# Side Chains at a Shared Surface: A Minibinder Against an Imm21 Immunity Protein

The target is an Imm21 family immunity protein from *Psychrobacter*, and the sequence shown may be one domain of it. Immunity proteins protect bacteria from toxins, often those made by their own kind.

Target sequence: MTWSQPIGEIFVIEDQKYLNKWLGTEGSQFDEADSDYDKSCEITEYIDKISVNNRPILILGDEPMQMIIKECENEHYLIRWSYASVDFYVEDHIQNIALSNQLENQIQPSVEVLFQSNDIVVHNASITGSSDMNTFKIKLNKPNVIVTTYKYEPDEETLMICHRFSCK

The starting design is a helical minibinder of 75 residues.

Starting binder sequence: SLSPEEVEKMTPEELFEYLKSSKKSVEYKAELIEYLLDNAYRNPENFELAKTVLIFMPPDEQEYYVELIEEAESQ

Folding the sequences together gives this model.
């Protein structure tokens, strides 16, 4: 089991084909921002969609949380660790996390994204994509995805922020 | 942010709500744990407070600090 490094504060999700266009702190694909990283810092929600040259990009914003990617029944779950006891093992919770994707637990509106292909990547916003460092690959069933964002609270001392990627 | 001395006066429930309600840096939480353990000889309830802070540490940091707390508590 490999959680993301704690120093990766903002994660970017985009088609792997365009990873090398991400400039991190060294440049900007956006007219109104000093860097791609600065643009990503404008996101105040847990997740939001931005666009560059008609390409959608998802940003996992808000706070630095370690993240792990899991599959359940052909869907991908990005599970962000907010707090939990040392006895919390995400592998024991995958099915309950999937079942917890209910309207009552949703903490922001769903986001629909049409990627360019089925091969998407999650990477650190502060690092250039050409460095090809600390990337996590996802093979989607279809490029059209609805992302729901919800809380998983199995007890009073546990909170995970979950992003379910449902292909449509 | 509250000083370690102020945190030491809280109940575990109050501390949980304090840390839940506002995001603190890993460094600040580490300072809390270290202070609480350093002063546990005169306030044994500090072990429960340190374990409460631990809940809010990232998974990688939890592995390190759980051992530190257990070692201190065994003495």
């Amino acid at each position: 089991m490999t959680w993301s490094q704690p120093i990766g504060e903002i994660f970017v999700i985009e088609d792997q084909k365009y990873l090398n266009k991400w400039l991190g702190t060294e440049g900007s694909q956006f007219d109104e921002a000093d860097s791609d990283y600065d643009k990503s810092c404008e996101i105040t929600e847990y997740i939001d969609k931005i666009s560059v040259n008609n390409r959608p990009i998802l940003i996992l914003g808000d706070e630095p949380m370690q993240m792990i990617i899991k599959e359940c029944e052909n869907e991908h779950y990005l599970i962000r660790w907010s707090y939990a006891s040392v006895d919390f093992y995400v592998e024991d919770h995958i099915q309950n996390i999937a079942l917890s994707n209910q309207l009552e637990n949703q903490i922001q509106p769903s986001v629909e994204v049409l990627f360019q292909s089925n091969d998407i990547v999650v990477h650190n916003a502060s690092i250039t994509g050409s460095s090809d460092m600390n990337t996590f690959k996802i093979k989607l069933n279809k490029p059209n995805v609805i992302v729901t964002t919800y809380k998983y609270e199995p007890d009073e001392e546990t909170l995970m922020i979950c992003h379910r990627f449902s292909c449509k | 942010s509250l000083s370690p001395e102020e945190v030491e006066k809280m109940t575990p429930e109050e501390l949980f709500e304090y840390l839940k309600s506002s995001k603190k840096s890993v460094e600040y939480k580490a300072e809390l744990i270290e202070y609480l353990l350093d002063n546990a000889y005169r306030n044994p309830e500090n072990f429960e407070l340190a374990k409460t802070v631990l809940i809010f540490m990232p998974p990688d940091e939890q592995e390190y600090y759980v051992e530190l707390i257990e070692e201190a508590e065994s003495q």

The binder lies across a strand of the target, W81 to Y83, and the loops around it. From the binder's helix 2, F16 and K20 rest against the target's Y83, with F16 also reaching E157. K23, in the following loop, lies along E63. In helix 4, L54 meets V86, F56 meets Y83, and I55 pairs backbone to backbone with A84 while touching Y83, A84 and E157. The loop after it brings P58 to Q66, P59 to W3, Q66 and W81, and D60 into a hydrogen bond with Q66. In helix 5, Q62 touches W81 and V86 and its side chain hydrogen-bonds to the backbone of A84, while V66 also meets V86.

All structures and binding effects described here are computed estimates, and only experiment could confirm them. Each variant is built on the incumbent, the design with the best prediction so far.

## 1. D60T

Binding after D60T is predicted to be stronger, and the substitution is carried forward. In the starting design, D60 of the binder's loop makes one hydrogen bond to the target's Q66. T60 keeps a side-chain hydrogen bond to Q66, adds one from its backbone, and lies against the same residue. A small, uncharged polar side chain probably suits the uncharged Q66 better than a full negative charge does.

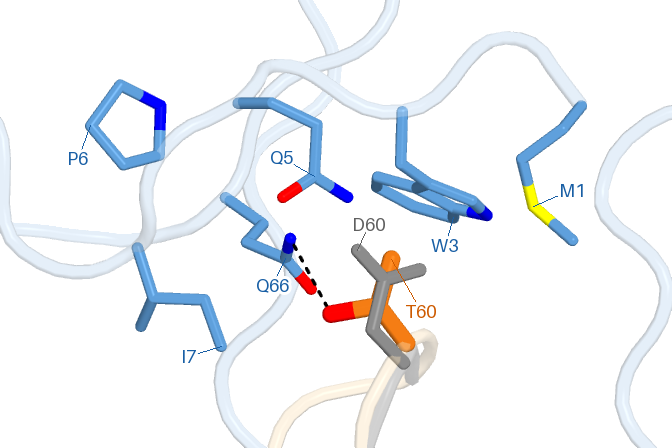
D60T in close-up, with the old side chain in gray, the new one in orange and the target's residues, chiefly W3 and Q66, in blue. Dashes in these pictures mark polar contacts in a single prediction; the discussion ignores those that don't recur across predictions.

## 2. V66T

Entry for V66T; relative to the incumbent, predicted binding is about the same, so V66 stays. This helix 5 residue rests against the target's V86. T66 is similar in size but more polar, and it keeps only a slight contact there. The contact from V66 therefore seems to contribute little by itself in the model.

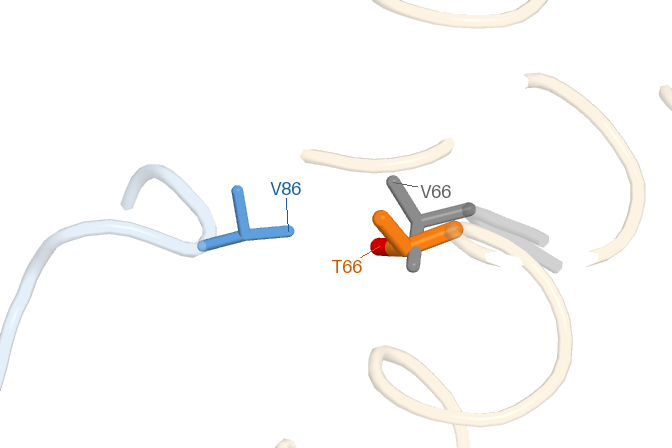
V66T beside the target's V86.

## 3. K20W, M57W and V66R

Computed for K20W, M57W and V66R together: far weaker binding to the target. None is carried forward. In the incumbent, K20 lies on Y83, M57 only grazes W81, and V66 meets V86. For the variant, the model settles on no dependable placement of the binder, so there are no new contacts to interpret. The loss belongs to the trio, and nothing here shows which substitution causes it.

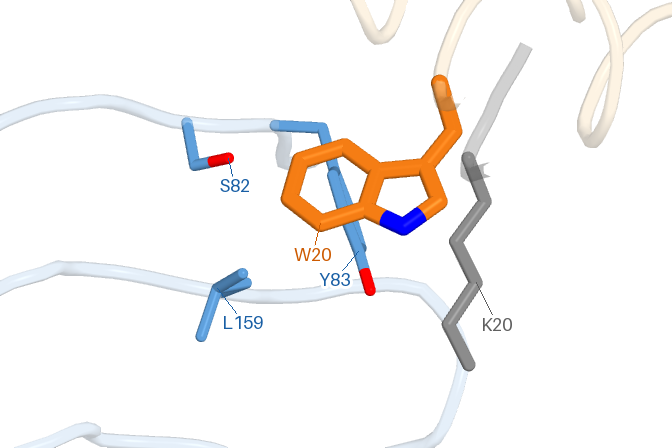
K20W, from the triple variant, with the target's S82, Y83 and L159.

## 4. E61P

Binding after E61P is predicted to be about the same, and the incumbent keeps E61. This residue, at the start of helix 5, touches the target's I7, and P61 does so too. Nearby, T60 loses its packing against Q66. Since I7 is hydrophobic, the glutamate's charge probably has little to offer it, which would fit the small effect of removing that charge.

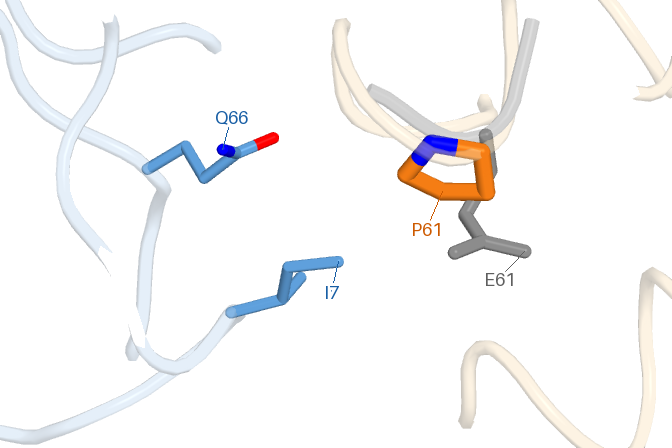
E61P near the target's I7 and Q66.

## 5. T60K

Entry for T60K; relative to the incumbent, binding is predicted to deteriorate badly, and T60 is retained. T60 holds the target's Q66 through side-chain and backbone hydrogen bonds. K60 gives up both, turning to Q5 and to a side-chain hydrogen bond with the backbone of W3. Elsewhere, the binder's K23 gains a salt bridge with E63, while E61 leaves I7. The long, charged lysine is probably a poor substitute for a compact side chain that can stay with Q66.

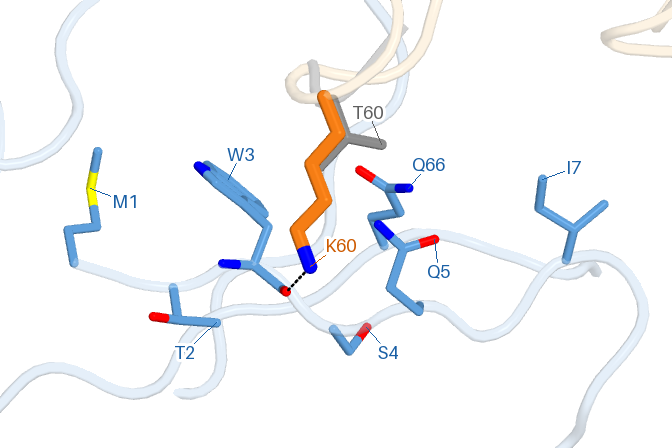
T60K among the target's W3, Q5 and Q66.

## 6. F56H

Computed for F56H: about the same binding to the target. The incumbent keeps F56. Phenylalanine and histidine both lie against the target's Y83 from the end of helix 4, although neighboring I55 loses its own touch on Y83. Both side chains are aromatic, which may be why the exchange costs so little in the prediction.

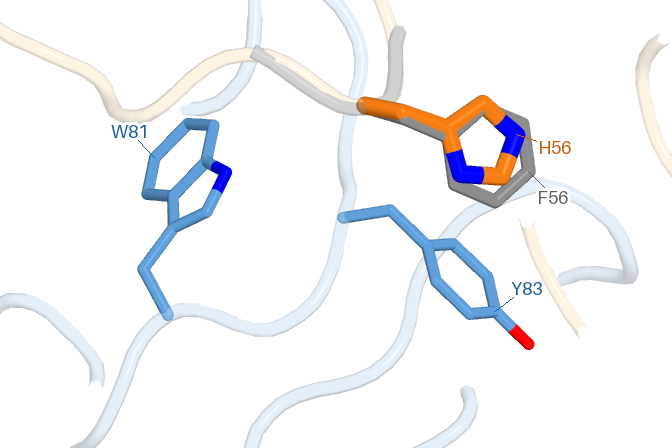
F56H facing the target's W81 and Y83.

## 7. I55L, V66L and E73M

Binding after I55L, V66L and E73M is predicted to be stronger, and all three substitutions are carried forward. L55 keeps the backbone pairing with the target's A84, but its side chain moves from Y83 and A84 to S85 and E157. L66 still covers V86, as V66 did. Residue 73, farther along helix 5, has no lasting contact with the target before or after. Leucine keeps positions 55 and 66 hydrophobic, but the gain belongs to the set and cannot be divided among its members.

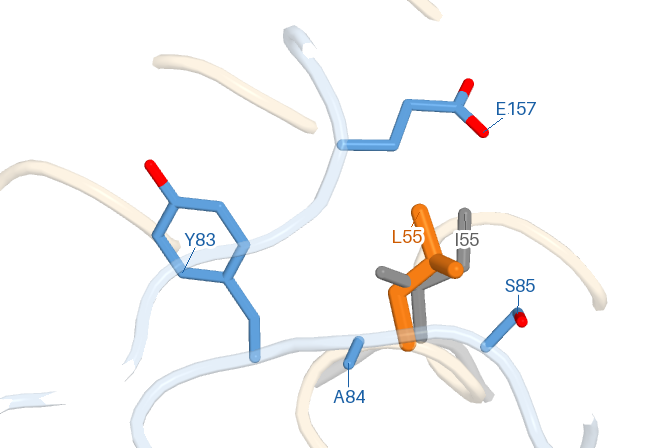
I55L, from the triple variant, with the target's A84, S85 and E157.

## 8. K23R, L55E and P58L

Entry for K23R, L55E and P58L; relative to the incumbent, binding is predicted to deteriorate sharply, and none is kept. R23 holds on to the salt bridge that K23 makes with the target's D62, and it widens the contact to D62, E63 and P64, with a side-chain hydrogen bond to the backbone of E63. L58 stays on I7 and Q66, as P58 does. E55 retains the backbone pairing with A84 but sets a negative charge near the negative E157. That repulsion is one candidate for the loss, though the three changes are not separated.

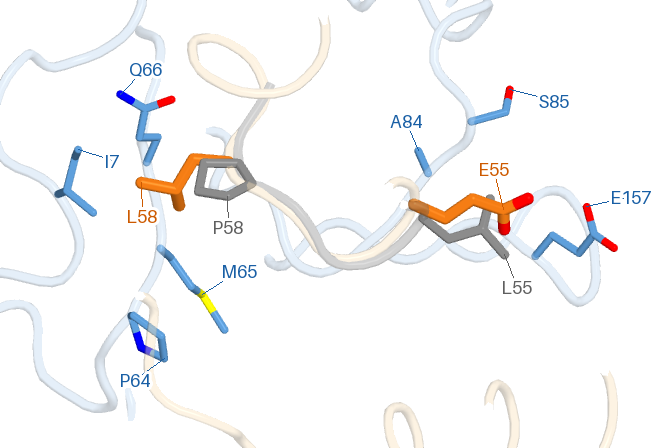
L55E and P58L, from the triple variant, with the target's I7, Q66, S85 and E157.

## 9. F56Q

Computed for F56Q: weaker binding to the target. F56 remains in the incumbent. Q56 still touches the target's Y83, so the contact survives in name, while F16 in helix 2 loses its contact with E157. Glutamine has no aromatic ring to set against the tyrosine. Since histidine at this position is predicted to leave binding about the same, aromatic character is a reasonable explanation.

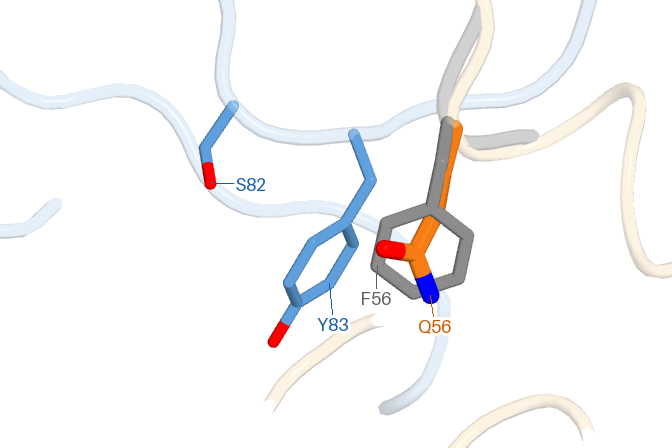
F56Q against the target's S82 and Y83.

## 10. P58R

Binding after P58R is predicted to be weaker, and P58 stays. The proline sits in the loop against the target's I7 and Q66. R58 keeps Q66, exchanges I7 for P6, and forms a salt bridge with E9. The new charge pairing apparently does not repay the lost contact with hydrophobic I7, a residue better matched by an uncharged side chain.

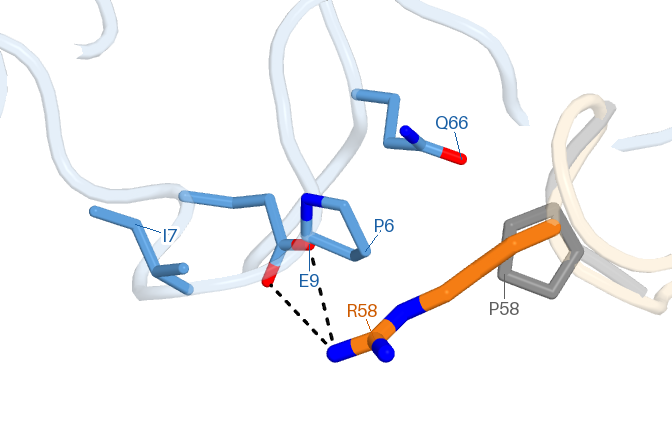
P58R among the target's I7, E9 and Q66.

## 11. L55W

Entry for L55W; relative to the incumbent, binding is predicted to deteriorate, so L55 is retained. The contacts alone would not suggest this. W55 keeps the backbone pairing with the target's A84, stays on S85 and E157, and adds side-chain contact with A84. Tryptophan is much larger than leucine, and its bulk may fit poorly here, but the contacts do not show where any strain would lie.

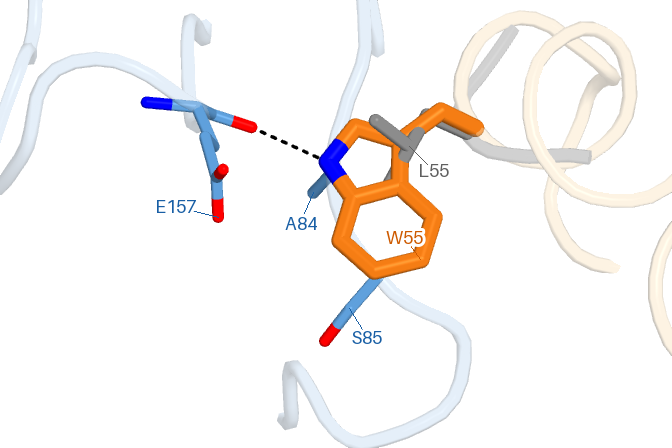
L55W near the target's A84, S85 and E157.

## 12. T60F

Computed for T60F: far weaker binding to the target. The incumbent keeps T60, which touches W3 and Q66 and makes both side-chain and backbone hydrogen bonds to Q66. F60 loses all of this except a faint contact with Q66, and gains an equally faint one with Q5. A phenylalanine side chain cannot hydrogen-bond as threonine's does, which probably contributes to the loss.

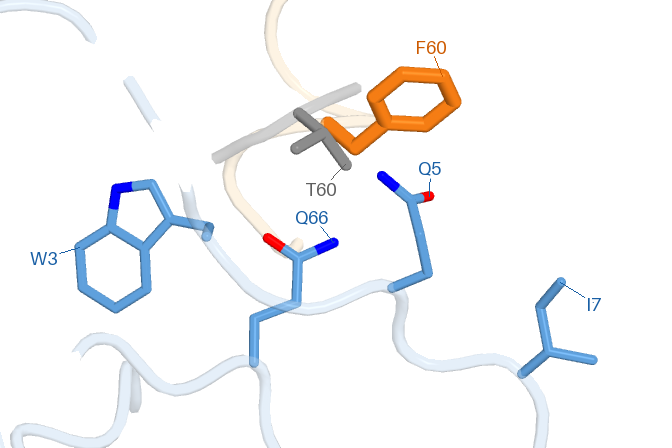
T60F with the target's W3, Q5 and Q66.

## 13. Q62L

Binding after Q62L is predicted to be weaker, and Q62 remains. L62 still covers the target's W81 and V86 from helix 5, but the side-chain hydrogen bond to the backbone of A84 is gone. M57, in the preceding loop, also loses its backbone hydrogen bond to W81. The likely problem is the loss of polarity at position 62, since the hydrophobic contacts themselves persist.

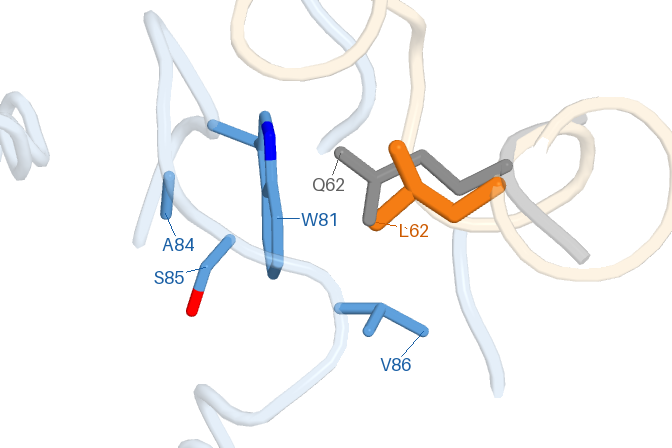
Q62L beside the target's W81, A84 and V86.

## 14. T52V, L55E and Q62R

Entry for T52V, L55E and Q62R; relative to the incumbent, predicted binding is about the same, and none of the three is adopted. Residue 52 makes no lasting contact with the target in either form. E55 again lies near E157 with a like charge, while keeping the backbone pairing with A84. R62 touches W81 and A84, and its side chain hydrogen-bonds to the backbone of A84, S85 and V86. Those added bonds may offset an unfavorable charge at 55, but the combination cannot settle the point.

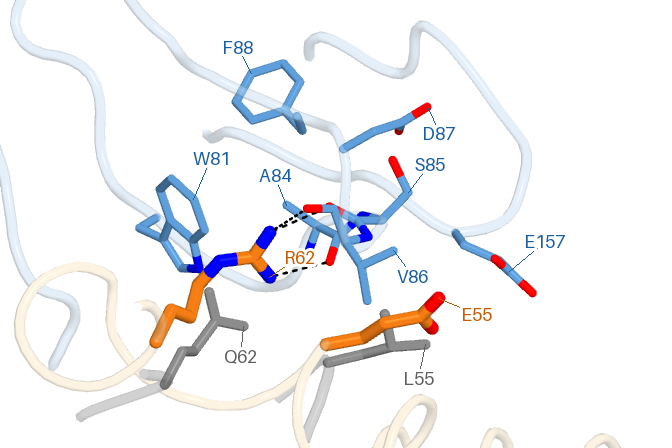
L55E and Q62R, from the triple variant, with the target's A84, S85, V86 and E157.

## 15. L55W, M57W and E61F

Computed for L55W, M57W and E61F: far weaker binding to the target. The incumbent is unchanged. W55 retains its pairing with A84 and adds a backbone hydrogen bond to W81. W57 loses the one M57 makes to W81, and Q62 loses its side-chain bond to the backbone of A84. F61 stays on I7, as E61 does. L55W alone is already predicted to weaken binding, so its bulk may contribute, but the rest of the loss cannot be assigned.

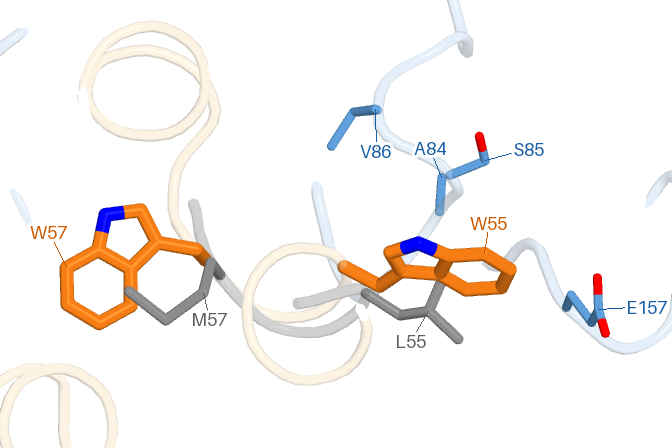
L55W and M57W, from the triple variant, with the target's A84, S85 and E157.

## 16. Q62N

Binding after Q62N is predicted to be stronger, and the substitution is carried forward. On paper, the residue gives something up: N62 keeps V86 but loses W81 and the side-chain hydrogen bond to the backbone of A84. Elsewhere, V26 in helix 3 gains contact with the target's I7. The contacts do not fully explain the improvement. Asparagine is shorter than glutamine yet still polar, which may suit this position.

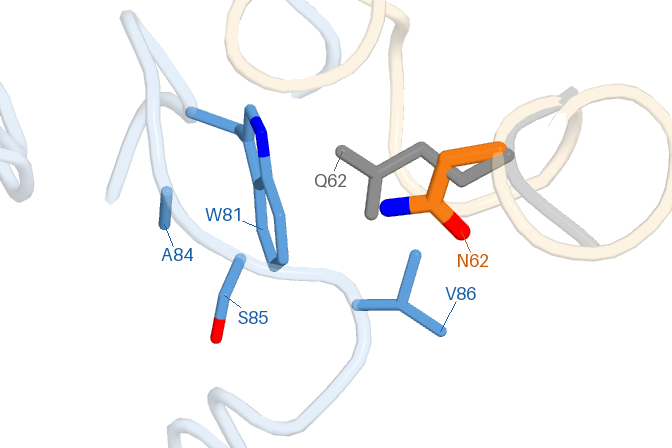
Q62N with the target's W81, A84 and V86.

## 17. F16Y

Entry for F16Y; relative to the incumbent, binding is predicted to deteriorate, and F16 stays. F16 lies against the target's Y83 from helix 2. Y16 leaves that residue and instead makes a side-chain hydrogen bond to the backbone of E156. One added polar contact apparently does not make up for the lost aromatic one.

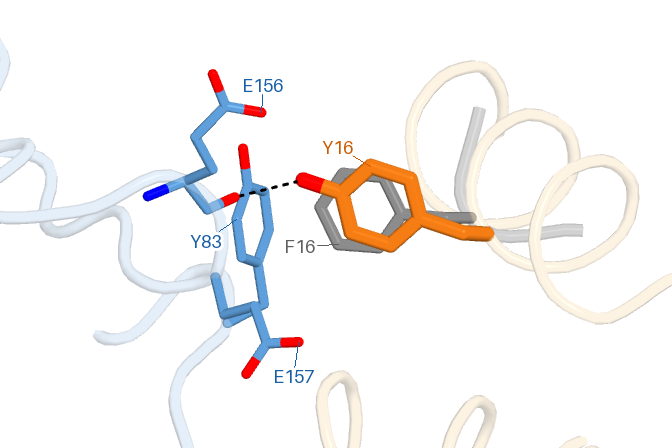
F16Y near the target's Y83, E156 and E157.

## 18. F16P, L54F and P59E

Computed for F16P, L54F and P59E: far weaker binding to the target. None is adopted. All three positions touch the target in the incumbent: F16 on Y83, L54 on V86, and P59 on W3, Q66 and W81. The model finds no reliable pose for the variant, so its new side chains cannot be read for contacts. Three contact residues change at once, and the loss cannot be traced to any one of them.

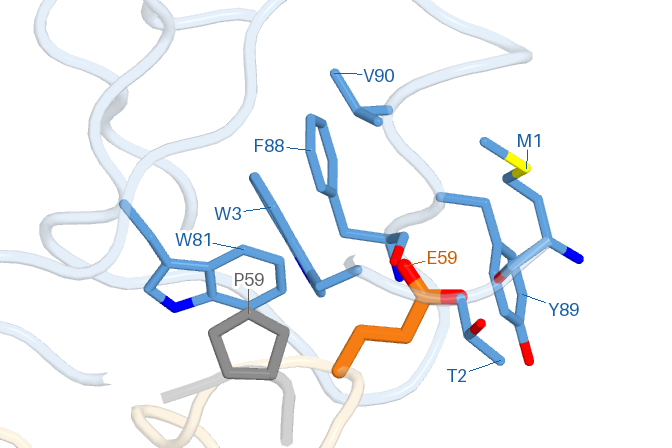
P59E, from the triple variant, with the target's W3 and W81.

## The final design

The best design overall is the variant that reached the lead with Q62N. It also carries D60T, I55L, V66L and E73M, and its predicted binding is far stronger than that of the starting design.

Final binder sequence: SLSPEEVEKMTPEELFEYLKSSKKSVEYKAELIEYLLDNAYRNPENFELAKTVLLFMPPTENEYYLELIEEAMSQ

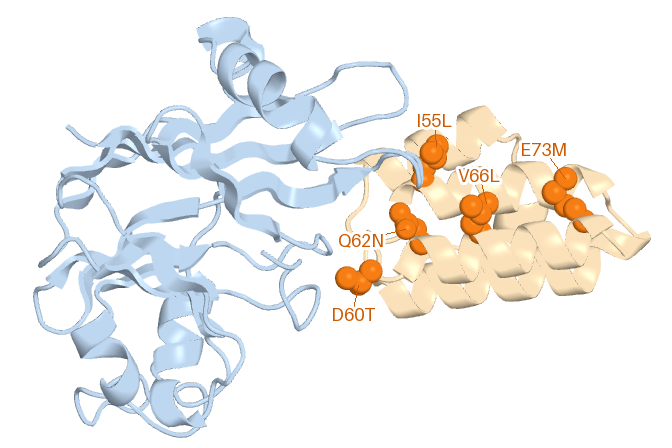
The whole final complex, with the target in pale blue, the binder in pale orange, and the side chains that differ from the start as orange spheres.

## What this target wants from a binder

The predictions favor aromatic side chains facing the target's Y83. F16 loses ground as tyrosine, while F56 tolerates histidine but not glutamine. Position 55 pairs its backbone with A84 and favors a medium-sized hydrophobic residue. Tryptophan there is predicted to be worse, and glutamate gives mixed results in combinations.

In the loop, P58 suits I7 and Q66 better than arginine does. P59 covers W3, Q66 and W81, though it was changed only within a group. Threonine at 60 is the clearest preference: small, polar and bonded to Q66, where lysine and phenylalanine are both predicted to be far worse. Position 62 favors a polar residue, with asparagine ahead of glutamine and leucine behind both.

L54 and L66 offer hydrophobic cover to V86, but position 66 appears tolerant, and the value of its leucine was never isolated. K23 supplies a positive charge to the acidic E63, and arginine there was not tested alone. What the predictions advise against is bulk at 55, charge at 58, and anything at 60 that gives up Q66. They also warn that a new contact, even a salt bridge, need not repay the loss of a well-matched one.